Researcher: The target is the translocation protein TolB from Oceanococcus atlanticus: MKKKDATWSPDGEYIIFAAADGKDSENFSNYDIWMVSKEGRGLRQLTTNGSLDALPVVSHDQASIYFVSNRGFVEGIWKIPFPF

The starting antibody Fv, numbered sequentially along each chain, is: VH: EVQLVESGGGLVKPGGSLKLSCTASGFTISDYSMSWVRQTPEKRLEWVAFIYSIGGATYYPDTVKGRFTISRDNAENTLYLQMSSLKSEDTAIYYCARNETGIMKYWGLGTTLTVSS VL: DIQMTQSPSSLSASLGGRVTITCKASQDIYDLLAWYQHKPGKGPRLLIHYADELQPGIPSRFSGSGSGRDYSFSISNLEPEDVATYYCLQYQQGRSFGAGTKLELK

Co-folded model of the target and the binder:
């Protein structure tokens, strides 16, 4: 698993990052957004679209995760709810 | 020493409103996410409200969404639960809790709400 | 919504004995499971988080295990102060408690 673009949640309890989970690690364009606690527990994938998802940022109120994605066949900014 | 003291419980008729308070001591309330959890007469525990420390995003289960509002007053170091459109199934002991790692770690002793005609 | 099925609803066991309580989640919760002890007139007490990590100050006779959807909690060498109701909590998505297990001593 290759990892990049790590950022903290505003409360300092979680790390959000982009990672490629495929055995096709030769396919560098298949990154998705992942999350783990500051203690390294509860590692889980947040996006499963076949697109490139990267550069996550957590909103200041911790309601949303924004990220860059090409899922709209052009590069754009997308959001998902912060996992609660 | 971390302490949480709930107050404001009582008897309310269906359709009524009530505001619970939770006064914190031993820590600054704005530094932590906080929750309200209730225990029903059947001894079930139910999470009913959550507020993040920074920016204050709030979350509610569908059972209370639109009727309950969590908030805090940092100057008074106090957490609130505003409840409206109360139903008999809202009868419970209500606990205030300070979260760590996203879950309730320090709890108060609770305050009782009874919703009855 | 993630539903938690906790079993059994009640237990009766002898001092010095061992009991096991289980919780099953309706979907994977990635070890994001806690165990609480609750006694009348008090707030719940967090015993275990991350399925298997004891909180500071909690005796080692309490233990937790499991993964995926299936989780267990055990108390060994039962003591009188263990009389309580025990709840699991999932915190992968929202917060959902099990229905509770009332523990009594014979």
């Amino acid at each position: 698993m290759k990892k990049k673009d790590a950022t903290w949640s505003p409360d300092g309890e979680y790390i959000i990052f982009a990672a490629a989970d495929g055995k096709d690690s030769e396919n560098f364009s298949n990154y998705d957004i992942w999350m783990v606690s500051k203690e390294g527990r509860g590692l889980r994938q947040l996006t499963t679209n076949g697109s490139l998802d990267a550069l996550p940022v957590v909103s200041h109120d911790q309601a949303s995760i924004y990220f860059v994605s090409n899922r709209g066949f052009v590069e754009g900014i997308w959001k998902i709810p912060f996992p609660f | 020493e971390v302490q949480l003291v709930e107050s404001g419980g009582g008897l309310v008729k269906p359709g009524g409103s009530l505001k619970l308070s939770c006064t914190a001591s031993g820590f600054t309330i704005s530094d932590y996410s906080m929750s309200w959890v209730r225990q029903t007469p059947e001894k079930r525990l139910e999470w009913v409200a959550f507020i993040y420390s920074i920016g204050g995003a709030t979350y509610y289960p569908d059972t209370v969404k639109g009727r309950f509002t969590i908030s805090r007053d940092n100057a008074e170091n106090t957490l609130y639960l505003q409840m409206s459109s109360l139903k008999s199934e809202d009868t419970a002991i209500y606990y205030c809790a300070r979260n760590e790692t996203g879950i309730m770690k320090y709890w108060g002793l609770g305050t009782t709400l009874t919703v009855s005609s | 919504d993630i539903q938690m099925t906790q079993s059994p609803s009640s237990l009766s066991a002898s001092l010095g004995g061992r009991v096991t309580i289980t919780c099953k989640a309706s979907q994977d919760i990635y070890d994001l499971l806690a165990w609480y002890q609750h006694k009348p007139g008090k707030g719940p007490r967090l015993l275990i988080h991350y399925a298997d990590e004891l909180q500071p100050g909690i005796p080692s006779r309490f233990s937790g295990s499991g993964s995926g959807r299936d989780y267990s909690f055990s108390i060994s060498n039962l003591e009188p102060e263990d009389v309580a109701t025990y709840y699991c909590l999932q915190y992968q998505q929202g917060r959902s408690f099990g229905a509770g297990t009332k523990l009594e001593l014979k």

Modeller: All structures and effects on binding here come from computation, not from experiment.

Researcher: The first candidate changes heavy-chain tyrosine 52 to arginine and serine 53 to asparagine, in CDR-H2. Tyr52 rests against target Gln62 and Phe82, while Ser53 grazes target Asp11. What happens?

Modeller: Predicted binding is improved, and this becomes the current lead. Arg52 leaves target Phe82 but stays against Gln62 and hydrogen-bonds to its backbone. Asn53 still only grazes Asp11. The new bond may help, although the two substitutions cannot be judged separately.

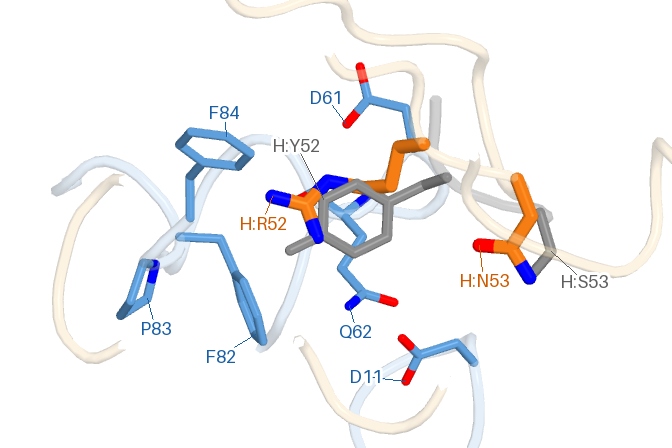
Heavy-chain tyrosine 52 to arginine and serine 53 to asparagine near target Asp11, Gln62 and Phe82, with old side chains gray, new ones orange and target residues blue. The close-ups each come from a single predicted structure, whose polar contacts are dashed; the description keeps to bonds found in a majority of the models.

Researcher: What about heavy-chain arginine 52 to leucine and asparagine 53 to threonine, with light-chain tyrosine 50 to glutamate? Besides those heavy-chain contacts, this involves Tyr50, in CDR-L2, which hydrogen-bonds to target Ser37, Glu39 and Arg41.

Modeller: Predicted affinity falls sharply, and no reliable complex emerges. Leucine cannot make arginine's side-chain hydrogen bond, and glutamate would bring negative charge near target Glu39. Either could contribute.

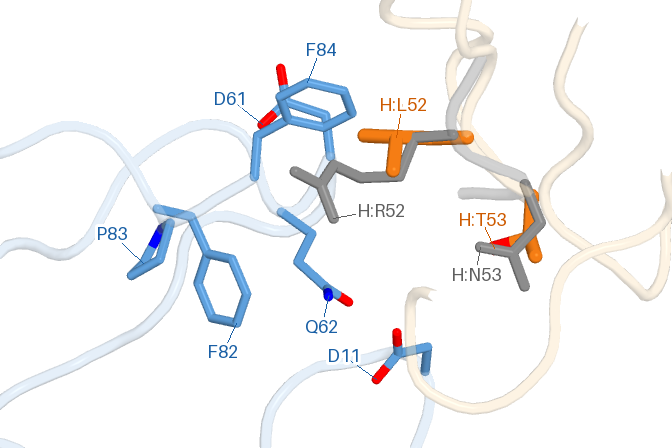
Heavy-chain arginine 52 to leucine and asparagine 53 to threonine, laid onto the earlier pose near target Asp11 and Gln62.

Researcher: Take heavy-chain threonine 101 to proline, with light-chain tyrosine 30 to asparagine and glutamate 53 to aspartate. Thr101, in CDR-H3, hydrogen-bonds to target Glu13; Tyr30, in CDR-L1, covers target Gly42 and Arg44; Glu53 forms a salt bridge with target Arg41.

Modeller: The calculation disfavors it. Asp53 keeps the salt bridge, but Pro101 lies against target Glu13 and Tyr14 without a hydrogen bond, and the smaller Asn30 reaches only Arg44. Light-chain Tyr50 also stops packing against target Glu39. These losses probably add up.

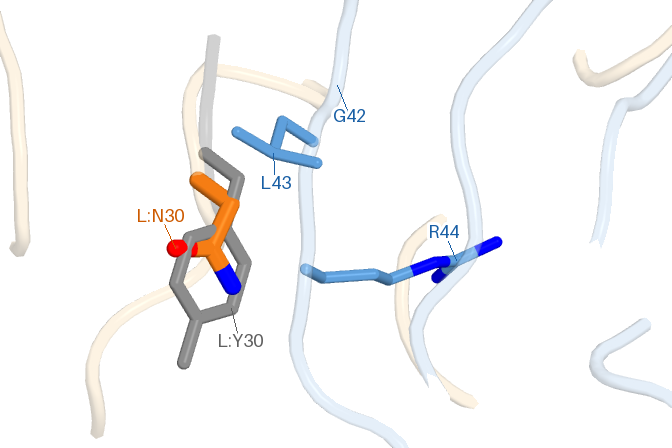
Light-chain tyrosine 30 to asparagine beside target Gly42, Leu43 and Arg44.

Researcher: And heavy-chain asparagine 53 to aspartate and tyrosine 59 to valine, with light-chain aspartate 52 to glutamate? Asn53 skims target Asp11, Tyr59 leans on target Phe84, and Asp52 pairs with target Arg41.

Modeller: Predicted binding is greatly reduced, with no trustworthy docked structure. Aspartate might repel target Asp11, and valine may be too short to reach Phe84, but there are no contacts to confirm either idea.

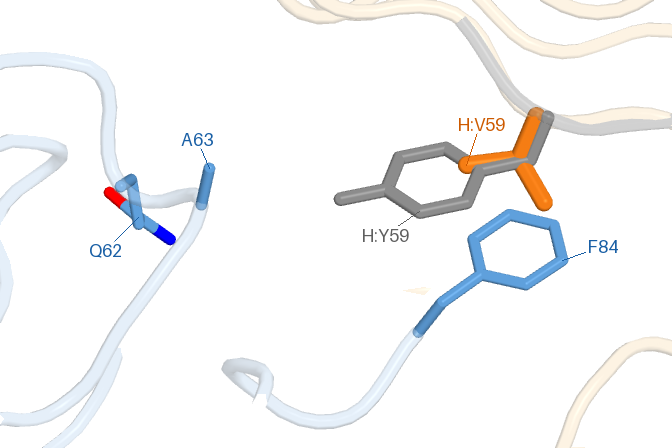
Heavy-chain tyrosine 59 to valine, laid onto the earlier pose near target Gln62, Ala63 and Phe84.

Researcher: How does heavy-chain asparagine 53 to arginine fare with light-chain arginine 95 to tyrosine? Asn53 hardly meets target Asp11, while Arg95, in CDR-L3, touches target Phe84 and hydrogen-bonds to its backbone.

Modeller: The pair is predicted to be strongly deleterious. Arg53 gains a bond to the backbone of target Asp11. Tyr95 still touches Phe84, but the hydrogen bond goes, as does the backbone bond from light-chain Gly94 to Phe84. Light-chain Tyr50 also loses packing on target Glu39. I infer that Phe84 needs polar partners for its backbone as well as cover for its ring.

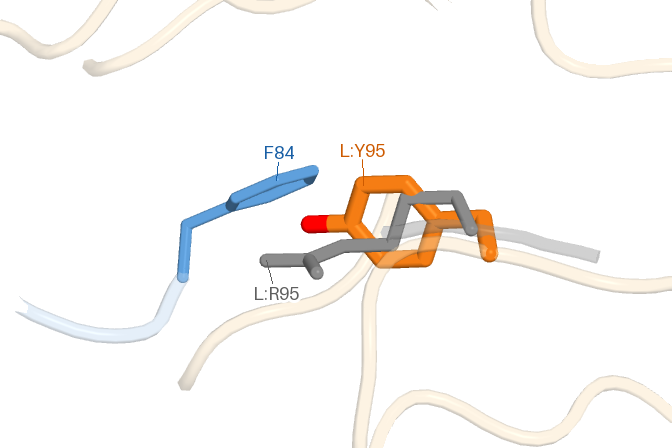
Light-chain arginine 95 to tyrosine beside target Phe84.

Researcher: Consider heavy-chain threonine 101 to tyrosine, with light-chain tyrosine 30 to lysine and glycine 94 to serine. The existing residues contact target Glu13, Gly42 and Arg44, and the Phe84 backbone, respectively.

Modeller: Predicted affinity drops a long way. Ser94 preserves the backbone bond, but Tyr101 gives up the bond to target Glu13 and lies against Glu39. Both Lys30 and light-chain Gln92 lose touch with target Arg44, so lysine may be a poor neighbor for that positive side chain.

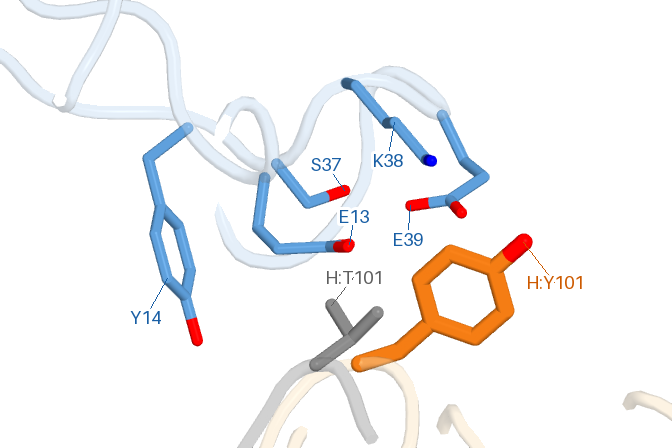
Heavy-chain threonine 101 to tyrosine near target Glu13, Tyr14 and Glu39.

Researcher: What of heavy-chain isoleucine 54 to valine and threonine 101 to glycine, with light-chain glutamine 93 to threonine? Ile54 sits on target Pro10 and Asp11, Thr101 bonds to target Glu13, and Gln93 brushes target Phe84.

Modeller: Predicted binding is reduced. Val54 and Thr93 behave much like their predecessors, whereas Gly101 scarcely reaches target Glu13 and Tyr14. The missing threonine hydrogen bond is the likeliest cause.

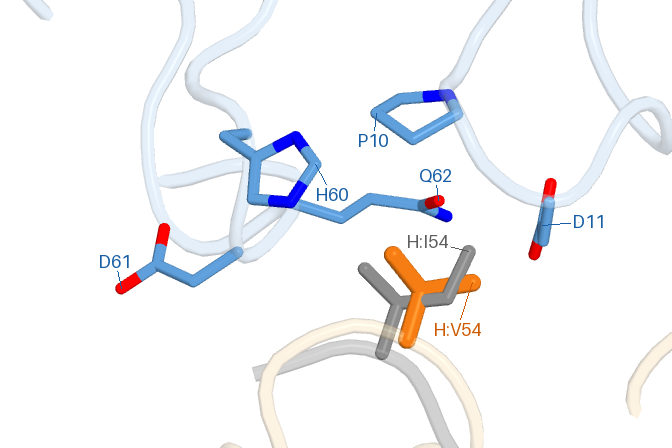
Heavy-chain isoleucine 54 to valine near target Pro10 and Asp11.

Researcher: Suppose we change light-chain tyrosine 30 to arginine and glycine 94 to methionine. Tyr30 spans target Gly42 and Arg44, and Gly94 bonds to target Phe84, backbone to backbone.

Modeller: This is disfavored by the calculation. Met94 keeps that bond and adds packing, and heavy-chain Arg52 swaps its bond to target Gln62 for a salt bridge with Asp11. But Arg30, like lysine, touches only target Gly42. A neutral aromatic ring seems better suited to lying against Arg44.

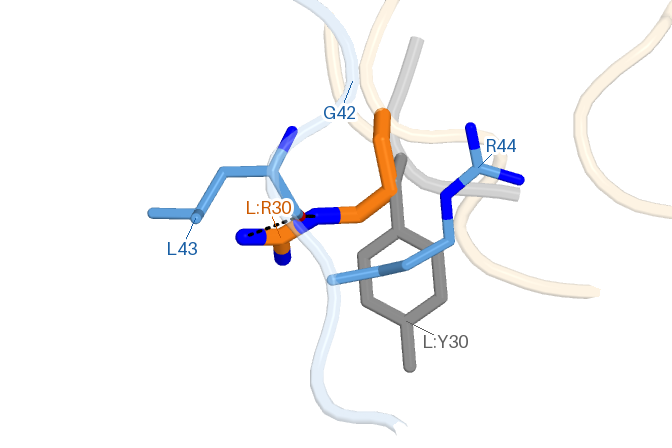
Light-chain tyrosine 30 to arginine beside target Gly42, Leu43 and Arg44.

Researcher: And heavy-chain glycine 55 to asparagine with light-chain tyrosine 50 to alanine? Gly55 just brushes target Asp61, while Tyr50 engages target Ser37, Glu39 and Arg41.

Modeller: Predicted affinity falls steeply, and the pose is uncertain. Alanine removes both the ring and the hydroxyl, a plausible cause, though replacing glycine could also strain CDR-H2.

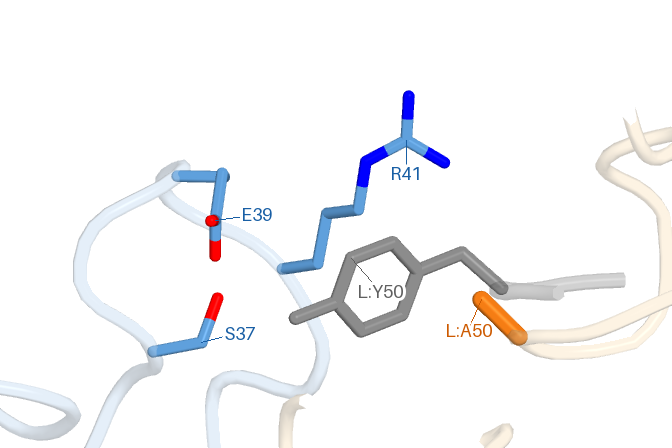
Light-chain tyrosine 50 to alanine near target Ser37, Glu39 and Arg41.

Researcher: Another candidate combines heavy-chain isoleucine 54 to valine and alanine 57 to asparagine with light-chain glutamine 55 to lysine. Ile54 touches target Pro10 and Asp11; the other two have no persistent contact.

Modeller: The calculation favors it, so all three substitutions enter the current lead. Val54 also reaches target Gln62, Asn57 bonds to the backbone of target Asp61, and Lys55 makes no lasting contact. Heavy-chain Arg52 loses its bond to Gln62, but the backbones of heavy-chain Thr101 and Gly102 now bond to target Glu13 and Tyr14. Valine also appeared in a disfavored candidate, so the gain may come from the loops settling together.

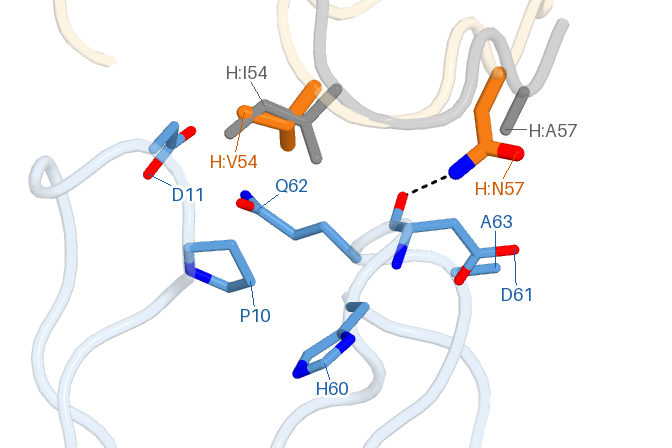
Heavy-chain isoleucine 54 to valine and alanine 57 to asparagine near target Pro10, Asp11, Asp61 and Gln62.

Researcher: What about heavy-chain arginine 52 to phenylalanine with light-chain leucine 32 to isoleucine? Arg52 now rests on target Gln62, and Leu32 on target Gly42 and Arg44.

Modeller: Together they are predicted to be deleterious. Phe52 adds packing on target Phe82 and Phe84, and Ile32 keeps the same partners. Elsewhere, hydrogen bonds rearrange, light-chain Tyr50 loses target Ser37, and light-chain Tyr30 loses target Gly42. With gains and losses mixed, the contacts give no clear explanation.

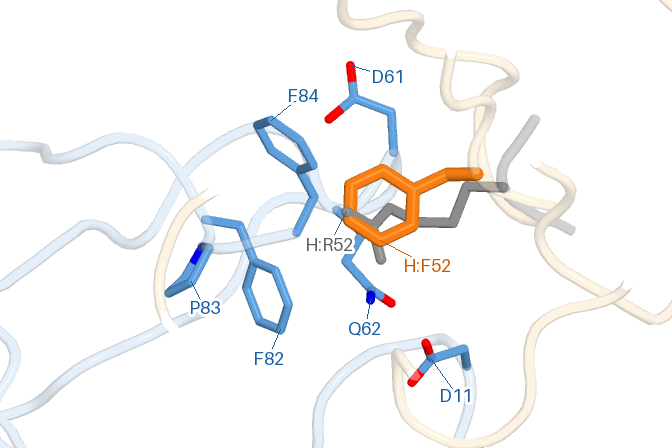
Heavy-chain arginine 52 to phenylalanine near target Gln62, Phe82 and Phe84.

Researcher: Take heavy-chain aspartate 31 to serine and asparagine 57 to proline, with light-chain tyrosine 91 to serine. Only Asn57 has a steady contact, its bond to the backbone of target Asp61.

Modeller: Predicted affinity rises, making this the current lead. Pro57 trades that bond for packing on target Ala63, and neither serine makes a steady contact. Heavy-chain Val54 leaves target Gln62, but heavy-chain Arg52 gains a salt bridge with target Asp11, packing on Phe82 and a bond to the Pro83 backbone. Proline may shape the loop to position the arginine, though the serines could act indirectly.

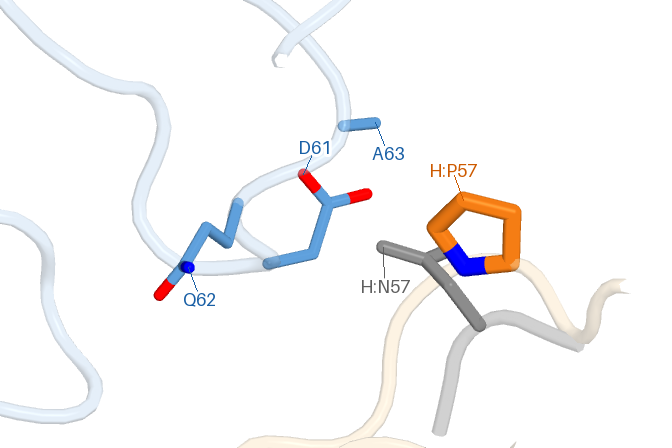
Heavy-chain asparagine 57 to proline beside target Asp61, Gln62 and Ala63.

Researcher: How about heavy-chain tyrosine 59 to arginine and threonine 101 to glutamate, with light-chain tyrosine 30 to arginine? Tyr59 meets target Phe84, Thr101 target Glu13 and Tyr14, and Tyr30 target Gly42 and Arg44.

Modeller: Predicted binding is much reduced, and no dependable pose is found. Two contacting rings are removed, and like charges could meet at target Glu13 and Arg44. Any of these might be responsible.

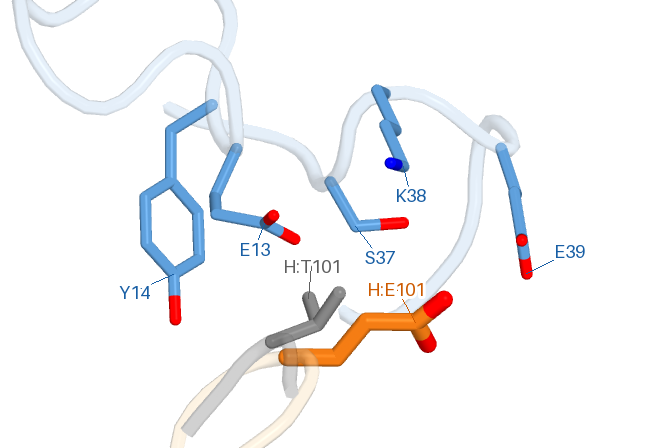
Heavy-chain threonine 101 to glutamate near target Glu13, Tyr14 and Glu39.

Researcher: And heavy-chain arginine 52 to phenylalanine with glycine 56 to aspartate? Arg52 engages target Asp11, Gln62, Phe82 and Pro83, while Gly56 skims target Asp61.

Modeller: The calculation strongly disfavors them. Phe52 packs against target Gln62 and Phe82 but makes neither polar link, and Asp56 finds no stable partner. Light-chain Tyr30 loses target Gly42, and light-chain Asp31 its salt bridge to target Arg41. Removing a positive charge and adding a negative one probably suits the region around target Asp11 and Asp61 poorly.

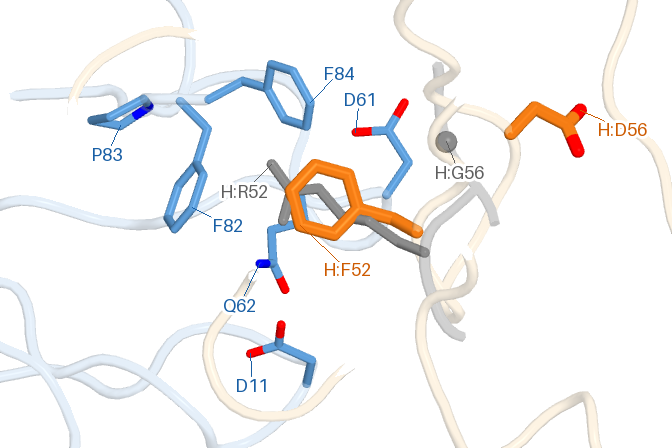
Heavy-chain arginine 52 to phenylalanine and glycine 56 to aspartate near target Asp11, Asp61, Gln62 and Phe82.

Researcher: Consider heavy-chain phenylalanine 50 to asparagine, with light-chain tyrosine 50 to phenylalanine and arginine 95 to asparagine. Phe50 and Arg95 flank target Phe84, and Tyr50 bonds to target Ser37, Glu39 and Arg41.

Modeller: Predicted affinity falls markedly. Heavy-chain Asn50 still touches target Phe84, but Asn95 does not, and heavy-chain Pro57 shifts from target Ala63 to Asp61. Light-chain Phe50 keeps its packing and backbone bond but, lacking a hydroxyl, loses the bonds to target Ser37 and Glu39. Both patches are probably weakened.

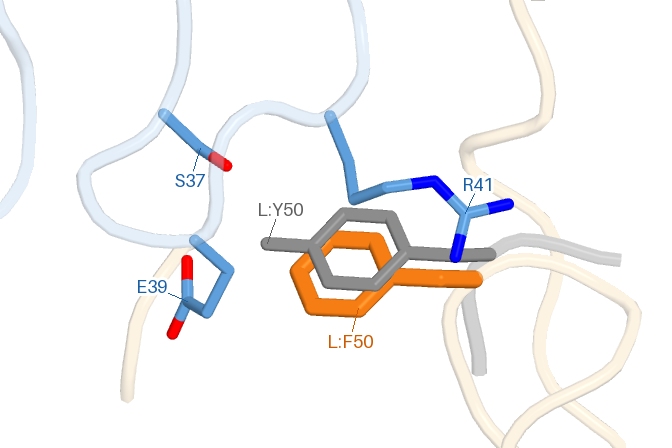
Light-chain tyrosine 50 to phenylalanine near target Ser37, Glu39 and Arg41.

Researcher: Which design comes out best overall?

Modeller: The current lead, with heavy-chain Ser31, Arg52, Asn53, Val54 and Pro57 and light-chain Lys55 and Ser91. Its modelled interface is confident, and its predicted binding is greatly improved over the start: VH: EVQLVESGGGLVKPGGSLKLSCTASGFTISSYSMSWVRQTPEKRLEWVAFIRNVGGPTYYPDTVKGRFTISRDNAENTLYLQMSSLKSEDTAIYYCARNETGIMKYWGLGTTLTVSS VL: DIQMTQSPSSLSASLGGRVTITCKASQDIYDLLAWYQHKPGKGPRLLIHYADELKPGIPSRFSGSGSGRDYSFSISNLEPEDVATYYCLQSQQGRSFGAGTKLELK

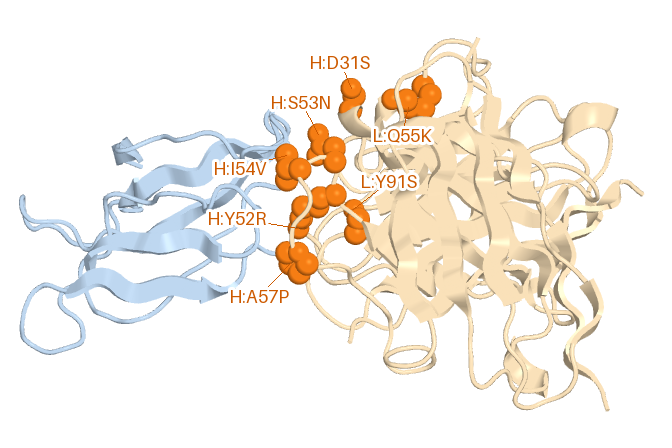
The whole final complex, with the target pale blue, the binder pale orange and side chains that differ from the start as orange spheres.

Researcher: What does this target want from a binder?

Modeller: The predictions favor enclosing target Phe84 with the rings of heavy-chain Trp47, Phe50 and Tyr59, alongside light-chain Arg95 and a backbone bond from light-chain Gly94. They favor heavy-chain Arg52, which links target Asp11 and the Pro83 backbone, with compact nonpolar Val54 and Pro57 against target Pro10 and Ala63. Heavy-chain Thr101 and Gly102 offer a small, close-fitting loop whose backbone bonds to target Glu13 and Tyr14.

They also favor light-chain Tyr50, with its hydroxyl, for target Ser37 and Glu39, and acidic light-chain Asp31, Asp52 and Glu53 around target Arg41. Light-chain Tyr30, Leu32 and Gln92 give target Arg44 uncharged partners.

Because substitutions came in groups, the warnings are inferences. The calculation disfavors candidates that add acids near target Asp11, Glu13, Glu39 or Asp61, put positive charge at light-chain position 30, strip the rings around target Phe84, or replace heavy-chain Arg52 or Thr101 or light-chain Tyr50 or Arg95.